The binder covers a patch of a molybdopterin-dependent oxidoreductase from Nannocystis sp. where strands, loops and a short helical stretch meet. Tyrosine rings lie there among charged side chains and exposed backbone. All the structures and binding effects described here come from computation, not measurement.

The target sequence is: MFVRRRPRHAALLAGLLACSLVGACAGDGPPARVELQLADGAHTLTREQLAELPELSVTYKDRNYTGVRLRDLLAAQRQELTALVATAVDGYSQELSIEAVARDDAMLAYAVDGGHLTAADGPLRLVVPSSPGLSVKQLVRLARP

The starting design, a 69-residue minibinder, is: DAIEEILQEIPDDEDGSEVRRAAQKYERAAAAARSGRARREVRRLRREVRRLIREYFRAKGRPPRVPLQ

Structure prediction before any mutation:
């Protein structure tokens, strides 16, 4: 596969060896989007849509994470503060109390050190530097309990 | 179950979350297993959890209080 080109660049497509690339796609992980299951129903936000929300940057373990604070995400969805369940691509789930969701450093991260997260961590990740055990790598869903 | 007891010794840090993530996967698979293939997968997942527990406590420089079997 090719790297997804930015919309303002005409030359996105690279030549492909069609017959030998099929297996390589298995390691790409989930798309850069999160499903929100909130009081008003379910919908999905992309990395680009998340980046339109108020930006938070925090340093954690010598890395600079960029993302959106969870309470700002909820406010942007016109939702009251609530507990959430964060789910990763492999079905791992982590409960977040309303207190955890309210933390100033609880964020849905979409970038690290000015670039994309690694495949192991991303493309989206829940990061809570003040309570690192709440972190959820490869985040795909945030839902009410 | 020794795994469940040992998980209670693991603090809420990021390394501990990796162990809990593997344990959750193992527990879900064990609860759902109905075939020989599924039970083999459960055994593989249990070995992975045990490996991660050993790595966690090795990095901490101490064994768990409950013996890992």
């Amino acid at each position: 596969m090719f790297v997804r080109r930015r919309p303002r660049h005409a030359a996105l497509l690279a030549g492909l060896l069609a017959c030998s690339l099929v297996g390589a796609c298995a390691g790409d992980g989930p798309p850069a989007r999160v499903e929100l299951q909130l009081a008003d129903g379910a919908h999905t936000l992309t990395r680009e849509q998340l980046a339109e929300l108020p930006e938070l940057s925090v340093t954690y373990k010598d890395r600079n994470y960029t993302g959106v604070r969870l309470r700002d995400l909820l406010a942007a969805q016109r939702q009251e503060l609530t507990a959430l369940v964060a789910t990763a691509v492999d079905g791992y789930s982590q409960e977040l109390s309303i207190e955890a969701v309210a933390r100033d450093d609880a964020m849905l991260a979409y970038a690290v050190d000015g670039g994309h997260l690694t495949a192991a961590d991303g493309p989206l990740r829940l990061v809570v530097p003040s309570s690192p055990g709440l972190s959820v790598k490869q985040l795909v869903r945030l839902a009410r309990p | 179950d020794a795994i469940e007891e040992i998980l209670q010794e693991i603090p809420d840090d990021e390394d501990g979350s990796e162990v809990r993530r593997a344990a959750q996967k193992y527990e879900r698979a064990a609860a759902a297993a109905r075939s020989g293939r599924a039970r083999r997968e459960v055994r593989r997942l249990r070995r992975e959890v045990r490996r991660l527990i050993r790595e966690y406590f090795r990095a901490k420089g101490r064994p768990p209080r409950v013996p890992l079997q």

The binder lays its second helix across this patch, from Glu14, beside the target's Tyr60 and Lys61, to Arg28, beside the target's Gly91. Each step edits the template, the best design so far, and is judged against it.

The first step changes aspartate 12 to tyrosine, glutamate 14 to tyrosine and glutamine 24 to leucine. Asp12, in a loop, grazes target Gly133. Glu14 hydrogen-bonds to target Tyr60, rests against that ring and Pro132, and forms salt bridges with Lys61 and Arg125. Gln24 lies on target Tyr92 and hydrogen-bonds to the Ser93 backbone. Together, the edits push predicted binding downward. No reliable pose emerges, so new contacts are unknown, but lost charge and hydrogen bonding are plausible causes.

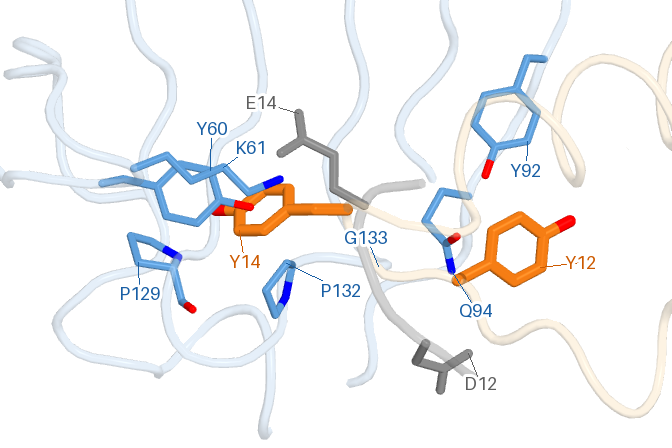
Glutamate 14 and aspartate 12 to tyrosine, overlaid on the template's pose near target Tyr60, Lys61 and Gly133, with old side chains gray, new ones orange and target residues blue. In every panel, a dashed line is a polar contact in that particular model; the discussion ignores those that don't recur across predictions.

The next step changes aspartate 12 to glutamine, glutamate 14 to threonine and serine 17 to threonine. Ser17, on the second helix, sits against target Gly133, which Asp12 brushes, while Glu14 pairs with Lys61 and Arg125. The combination is predicted to be strongly unfavorable for binding. Its placement is uncertain. Threonine cannot replace those salt bridges, although any of the edits could contribute.

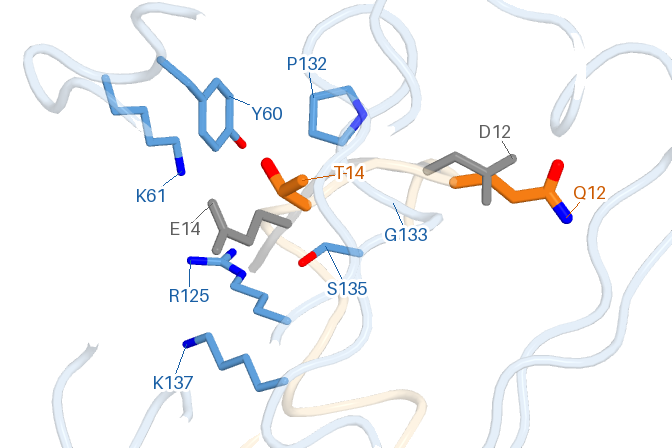
Glutamate 14 to threonine and aspartate 12 to glutamine, overlaid on the template's pose near target Lys61, Arg125 and Gly133.

Arginine 21 to alanine follows. This mid-helix arginine forms a salt bridge with target Asp90, leans on Tyr92 and hydrogen-bonds to the Lys137 backbone. The variant is predicted to bind far less avidly than the template. It finds no dependable pose, probably because a methyl group offers neither the reach nor the charge for these contacts.

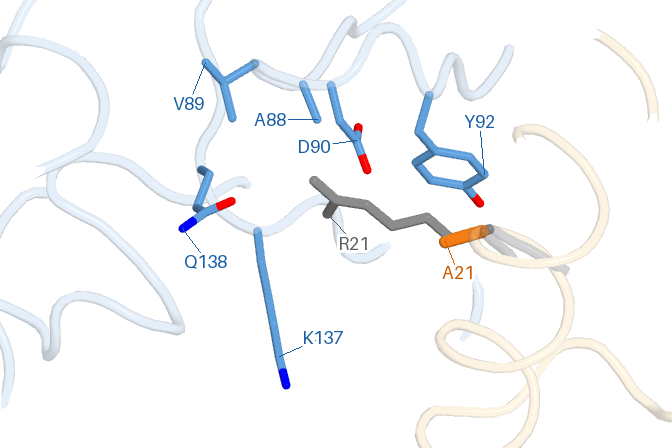
Arginine 21 to alanine, overlaid on the template's pose near target Asp90, Tyr92 and Lys137.

Glutamate 14 to tryptophan replaces the acid that engages target Tyr60, Lys61, Arg125 and Pro132. The edit pushes computed binding downward, leaving the pose unsettled. An indole could in principle stack against tyrosine or proline, but this basic corner seems to prefer a carboxylate.

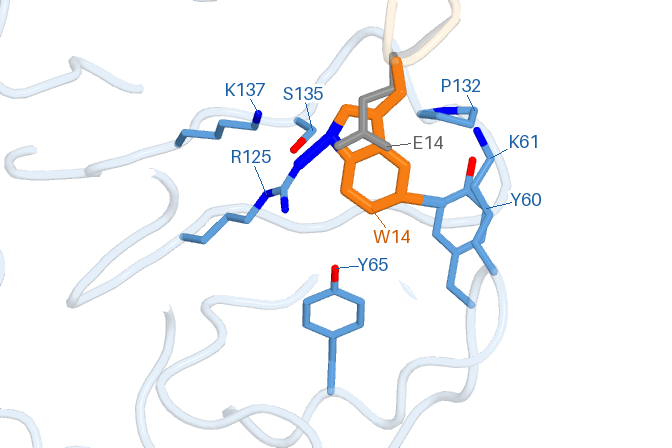
Glutamate 14 to tryptophan, near target Tyr60, Lys61, Arg125 and Pro132.

Arginine 20 to asparagine alters a helix residue that only skims target Tyr92 and Gly133. In the prediction, it is highly unfavorable for binding. No trustworthy pose remains, and such light contacts do not explain the loss. Asparagine's poor helix propensity may play a part.

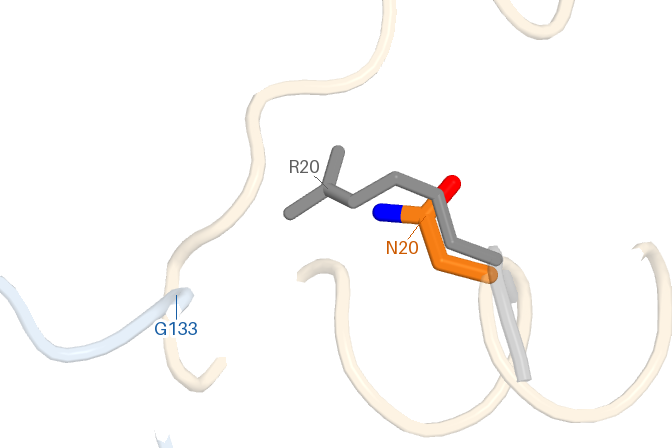
Arginine 20 to asparagine, overlaid on the template's pose near target Gly133.

The next step combines serine 17 to aspartate, arginine 62 to leucine and glutamine 69 to valine. Ser17 rests on target Gly133, while the others lie in the binder's tail without lasting target contact. This variant is expected to bind much less avidly than the template. It cannot be placed with confidence. Suspicion falls on the interface edit, but the tail edits cannot be excluded.

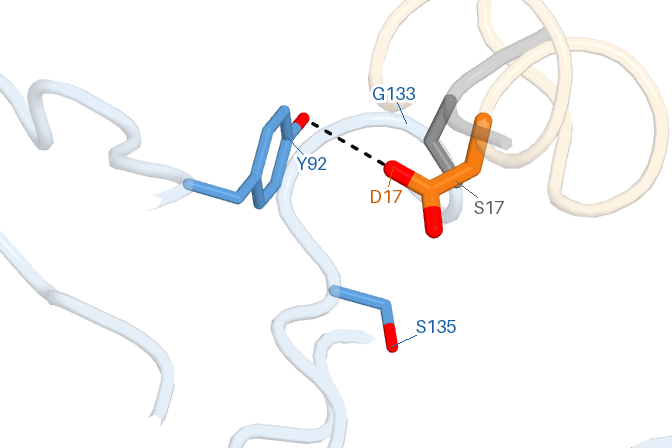
Serine 17 to aspartate, near target Tyr92, Gly133 and Ser135.

Arginine 21 to leucine, glutamine 24 to phenylalanine and arginine 28 to serine come together. Arg21 pairs with target Asp90, and the three residues hydrogen-bond to the target backbone at Lys137, Ser93 and Gly91, respectively. The edits drive modelled binding sharply downward, with no clear pose. Leucine and phenylalanine side chains cannot donate hydrogen bonds and serine is short, so the exposed backbone probably loses its partners.

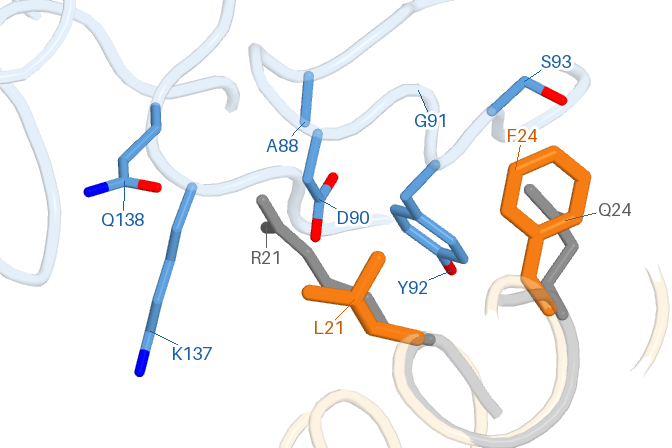
Arginine 21 to leucine and glutamine 24 to phenylalanine, overlaid on the template's pose near target Asp90, Tyr92 and Ser93.

Glutamine 24 to alanine trims the side chain that lies on target Tyr92 and bonds to the Ser93 backbone. The edit is computed to be very unfavorable for binding, and the pose becomes doubtful. Since alanine suits helices well, the loss likely reflects the missing amide and packing.

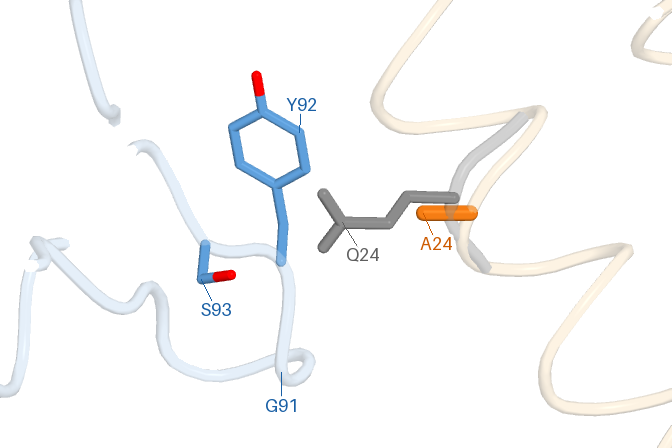
Glutamine 24 to alanine, near target Gly91, Tyr92 and Ser93.

The following step changes aspartate 12 to leucine, arginine 21 to glutamate and glutamine 24 to asparagine. Asp12 grazes target Gly133, Arg21 pairs with Asp90, and Gln24 reaches the Ser93 backbone. The variant is predicted to bind far more weakly than the template. No convincing pose is found. An acid facing Asp90 and a shortened amide could both hurt, but their effects cannot be separated.

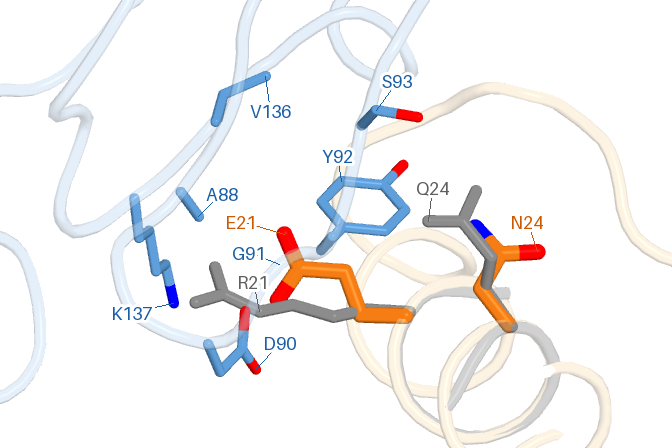
Arginine 21 to glutamate and glutamine 24 to asparagine, overlaid on the template's pose near target Asp90, Tyr92 and Ser93.

Serine 17 to glutamate lengthens a residue that touches only target Gly133. The edit pushes predicted binding upward, and the variant becomes the template. Glu17 lies against target Tyr92 and Lys137 and hydrogen-bonds to Ser135 and the Lys137 backbone. Elsewhere, the binder's Arg20 settles onto Tyr92, while its Glu18 gives up a salt bridge with Lys137. Reaching these hydrogen-bond partners, with added packing, apparently outweighs that loss.

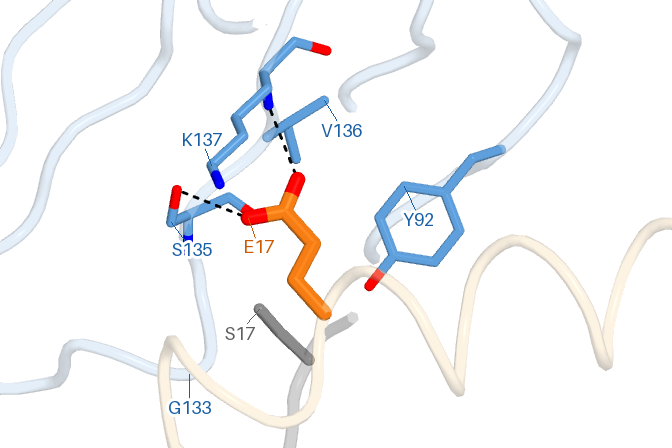
Serine 17 to glutamate, near target Tyr92, Ser135 and Lys137.

Glutamate 17 to aspartate shortens the side chain now bonded to target Ser135 and the Lys137 backbone. This is strongly unfavorable for predicted binding, and no firm pose survives. The charge is unchanged, so the missing methylene probably matters for reach. Aspartate also supports a helix less well.

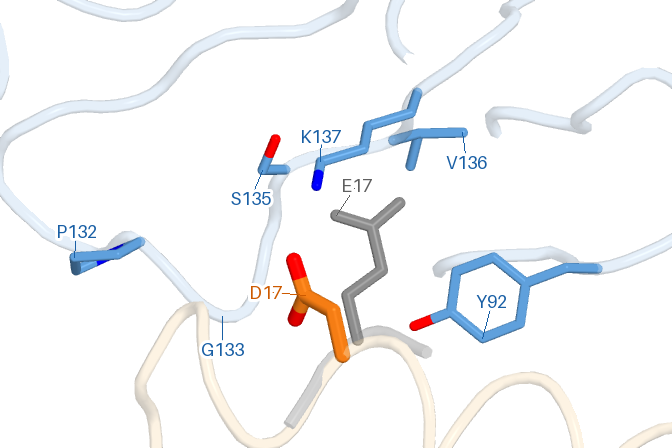
Glutamate 17 to aspartate, near target Tyr92, Ser135 and Lys137.

The next step combines aspartate 13 to serine, glutamate 17 to aspartate and glutamine 24 to threonine. Asp13, in the loop, brushes target Pro132 and Gly133. Glu17 bonds to Ser135 and Lys137, and Gln24 to Ser93. The variant is expected to bind far less avidly than the template. Its pose is unresolved. Aspartate at 17 is already damaging alone, so little can be inferred about the other edits.

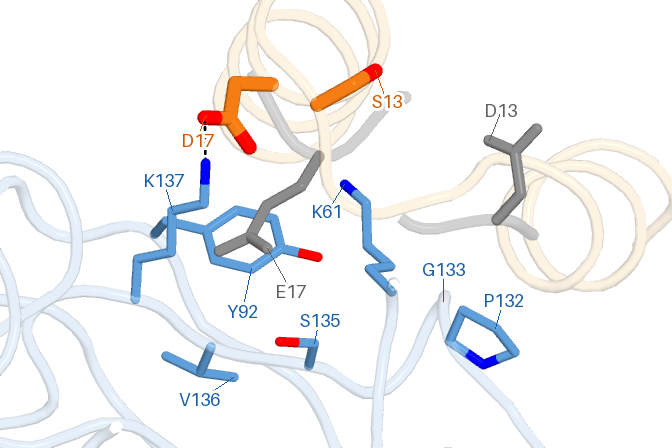
Glutamate 17 to aspartate and aspartate 13 to serine, near target Pro132, Gly133, Ser135 and Lys137.

Glutamine 24 to lysine puts a charge in place of the amide beside target Tyr92 and Ser93. It sends computed binding steeply downward, without a credible pose. Lysine has length to spare, which suggests that the site depends on the neutral amide and its hydrogen-bond geometry.

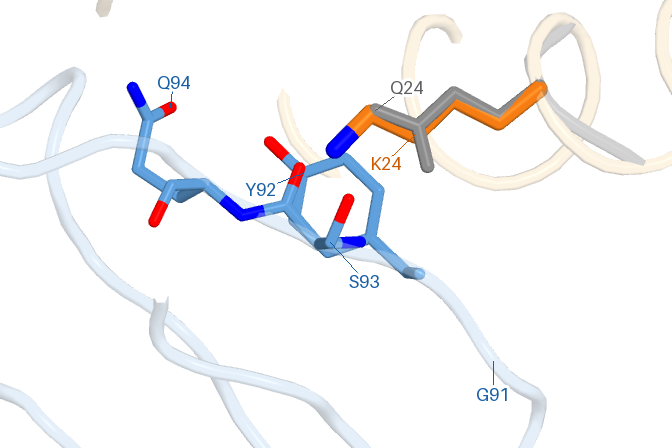
Glutamine 24 to lysine, overlaid on the template's pose near target Tyr92 and Ser93.

Arginine 21 to tryptophan exchanges the partner of target Asp90, Tyr92 and Lys137 for a large ring. The edit is modelled as highly unfavorable for binding. The binder has no assured placement, and aromatic bulk appears to be no substitute for the salt bridge.

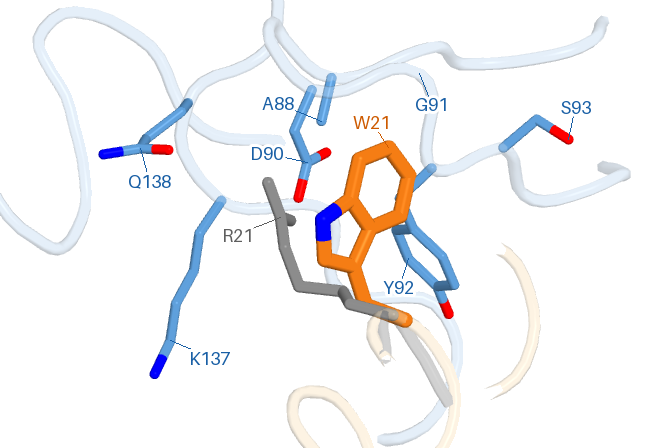
Arginine 21 to tryptophan, overlaid on the template's pose near target Asp90, Tyr92 and Lys137.

Aspartate 12 to glycine removes a loop side chain from a residue that now rests against target Gly133. The variant is predicted to bind about as well as the template, which stays unchanged. Gly12 makes a backbone-to-backbone hydrogen bond with Gly133, so this contact seems to need no side chain.

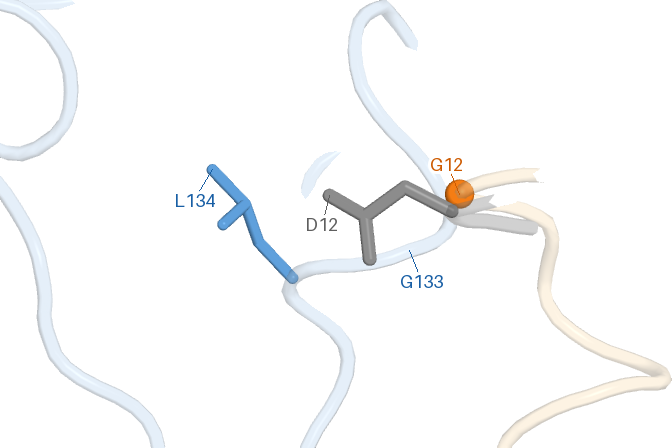
Aspartate 12 to glycine, near target Gly133 and Leu134.

Arginine 21 to valine places a short, branched residue where arginine spans target Asp90, Tyr92 and the Lys137 backbone. It pushes expected binding far downward, and the pose is indeterminate. Like alanine and tryptophan, valine lacks the guanidinium group that probably secures this site.

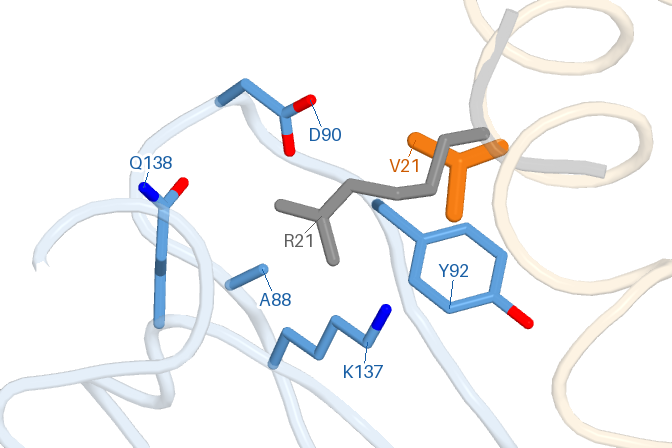
Arginine 21 to valine, overlaid on the template's pose near target Asp90, Tyr92 and Lys137.

The next step changes proline 11 to lysine, valine 42 to alanine and valine 66 to alanine. These lie in the loop before the second helix, in the third helix and in the tail, and none touches the target steadily. The combination is predicted to be strongly favorable for binding, and all three edits enter the template. Lys11 only grazes target Gly133, the alanines remain out of steady contact, and the binder's Arg28 loses a hydrogen bond it had formed with target Ser93. These contacts do not explain the gain. A freer loop or a steadier helix might, but no single edit can be credited.

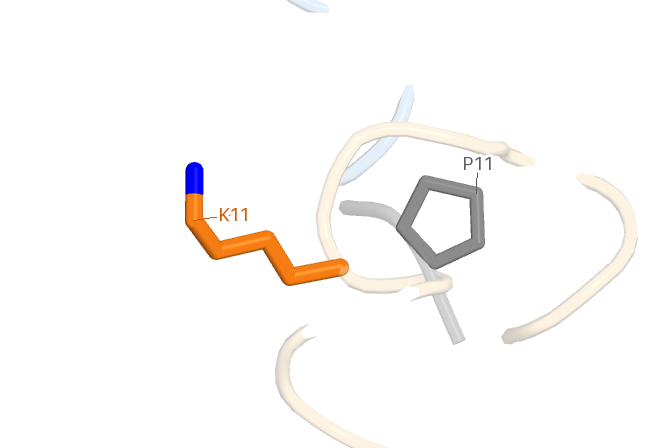
Proline 11 to lysine, with no target residue close enough to be drawn.

Arginine 21 to aspartate reverses the charge of the residue that pairs with target Asp90 and contacts Tyr92 and Lys137. The variant is computed to bind much less avidly than the template. It has no reliable pose, as might be expected when repulsion replaces a salt bridge.

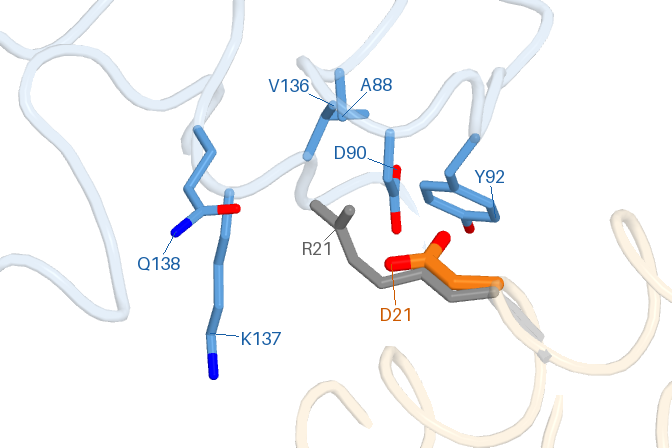
Arginine 21 to aspartate, overlaid on the template's pose near target Asp90, Tyr92 and Lys137.

The best design overall carries proline 11 to lysine, serine 17 to glutamate, valine 42 to alanine and valine 66 to alanine. Its interface is modelled with confidence, and its predicted binding is far better than that of the starting design.

Its sequence is: DAIEEILQEIKDDEDGEEVRRAAQKYERAAAAARSGRARREARRLRREVRRLIREYFRAKGRPPRAPLQ

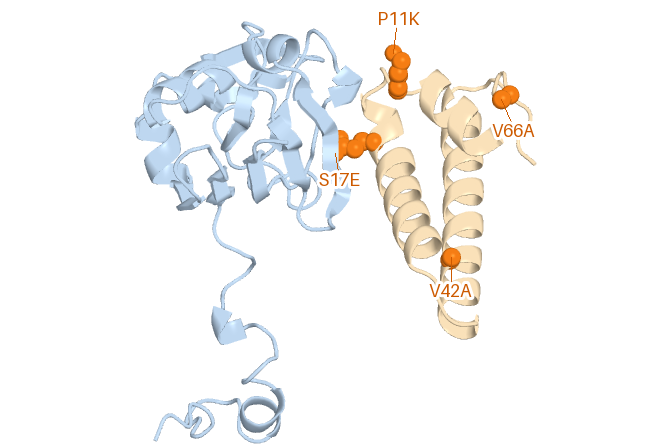
The whole final complex, with the target pale blue, the binder pale orange and side chains that differ from the start as orange spheres.

For this target, the predictions favor long, polar side chains along one face of the binder's second helix. Glu14 supplies an acid to target Tyr60, Lys61 and Arg125, joined at Lys61 by the binder's Asp15. Position 17 favors glutamate, which reaches target Ser135 and the Lys137 backbone while packing against Tyr92 and Val136. Position 21 favors arginine opposite target Asp90, and position 24 a glutamine for the Ser93 backbone. The binder's Arg20 lies on target Tyr92 and hydrogen-bonds to it and to the Gly133 backbone. Arg28, never edited alone, bonds to the target's Gly91 backbone. Position 12 can meet target Gly133 through backbone alone, and Lys11, Ala42 and Ala66 are favored as a set.

The predictions argue against tryptophan at 14, aspartate at 17, asparagine at 20, alanine or lysine at 24, and every replacement tried for Arg21. Despite its tyrosines, this surface appears to reward matched charge, sufficient reach and hydrogen bonds to its backbone more than added hydrophobic bulk.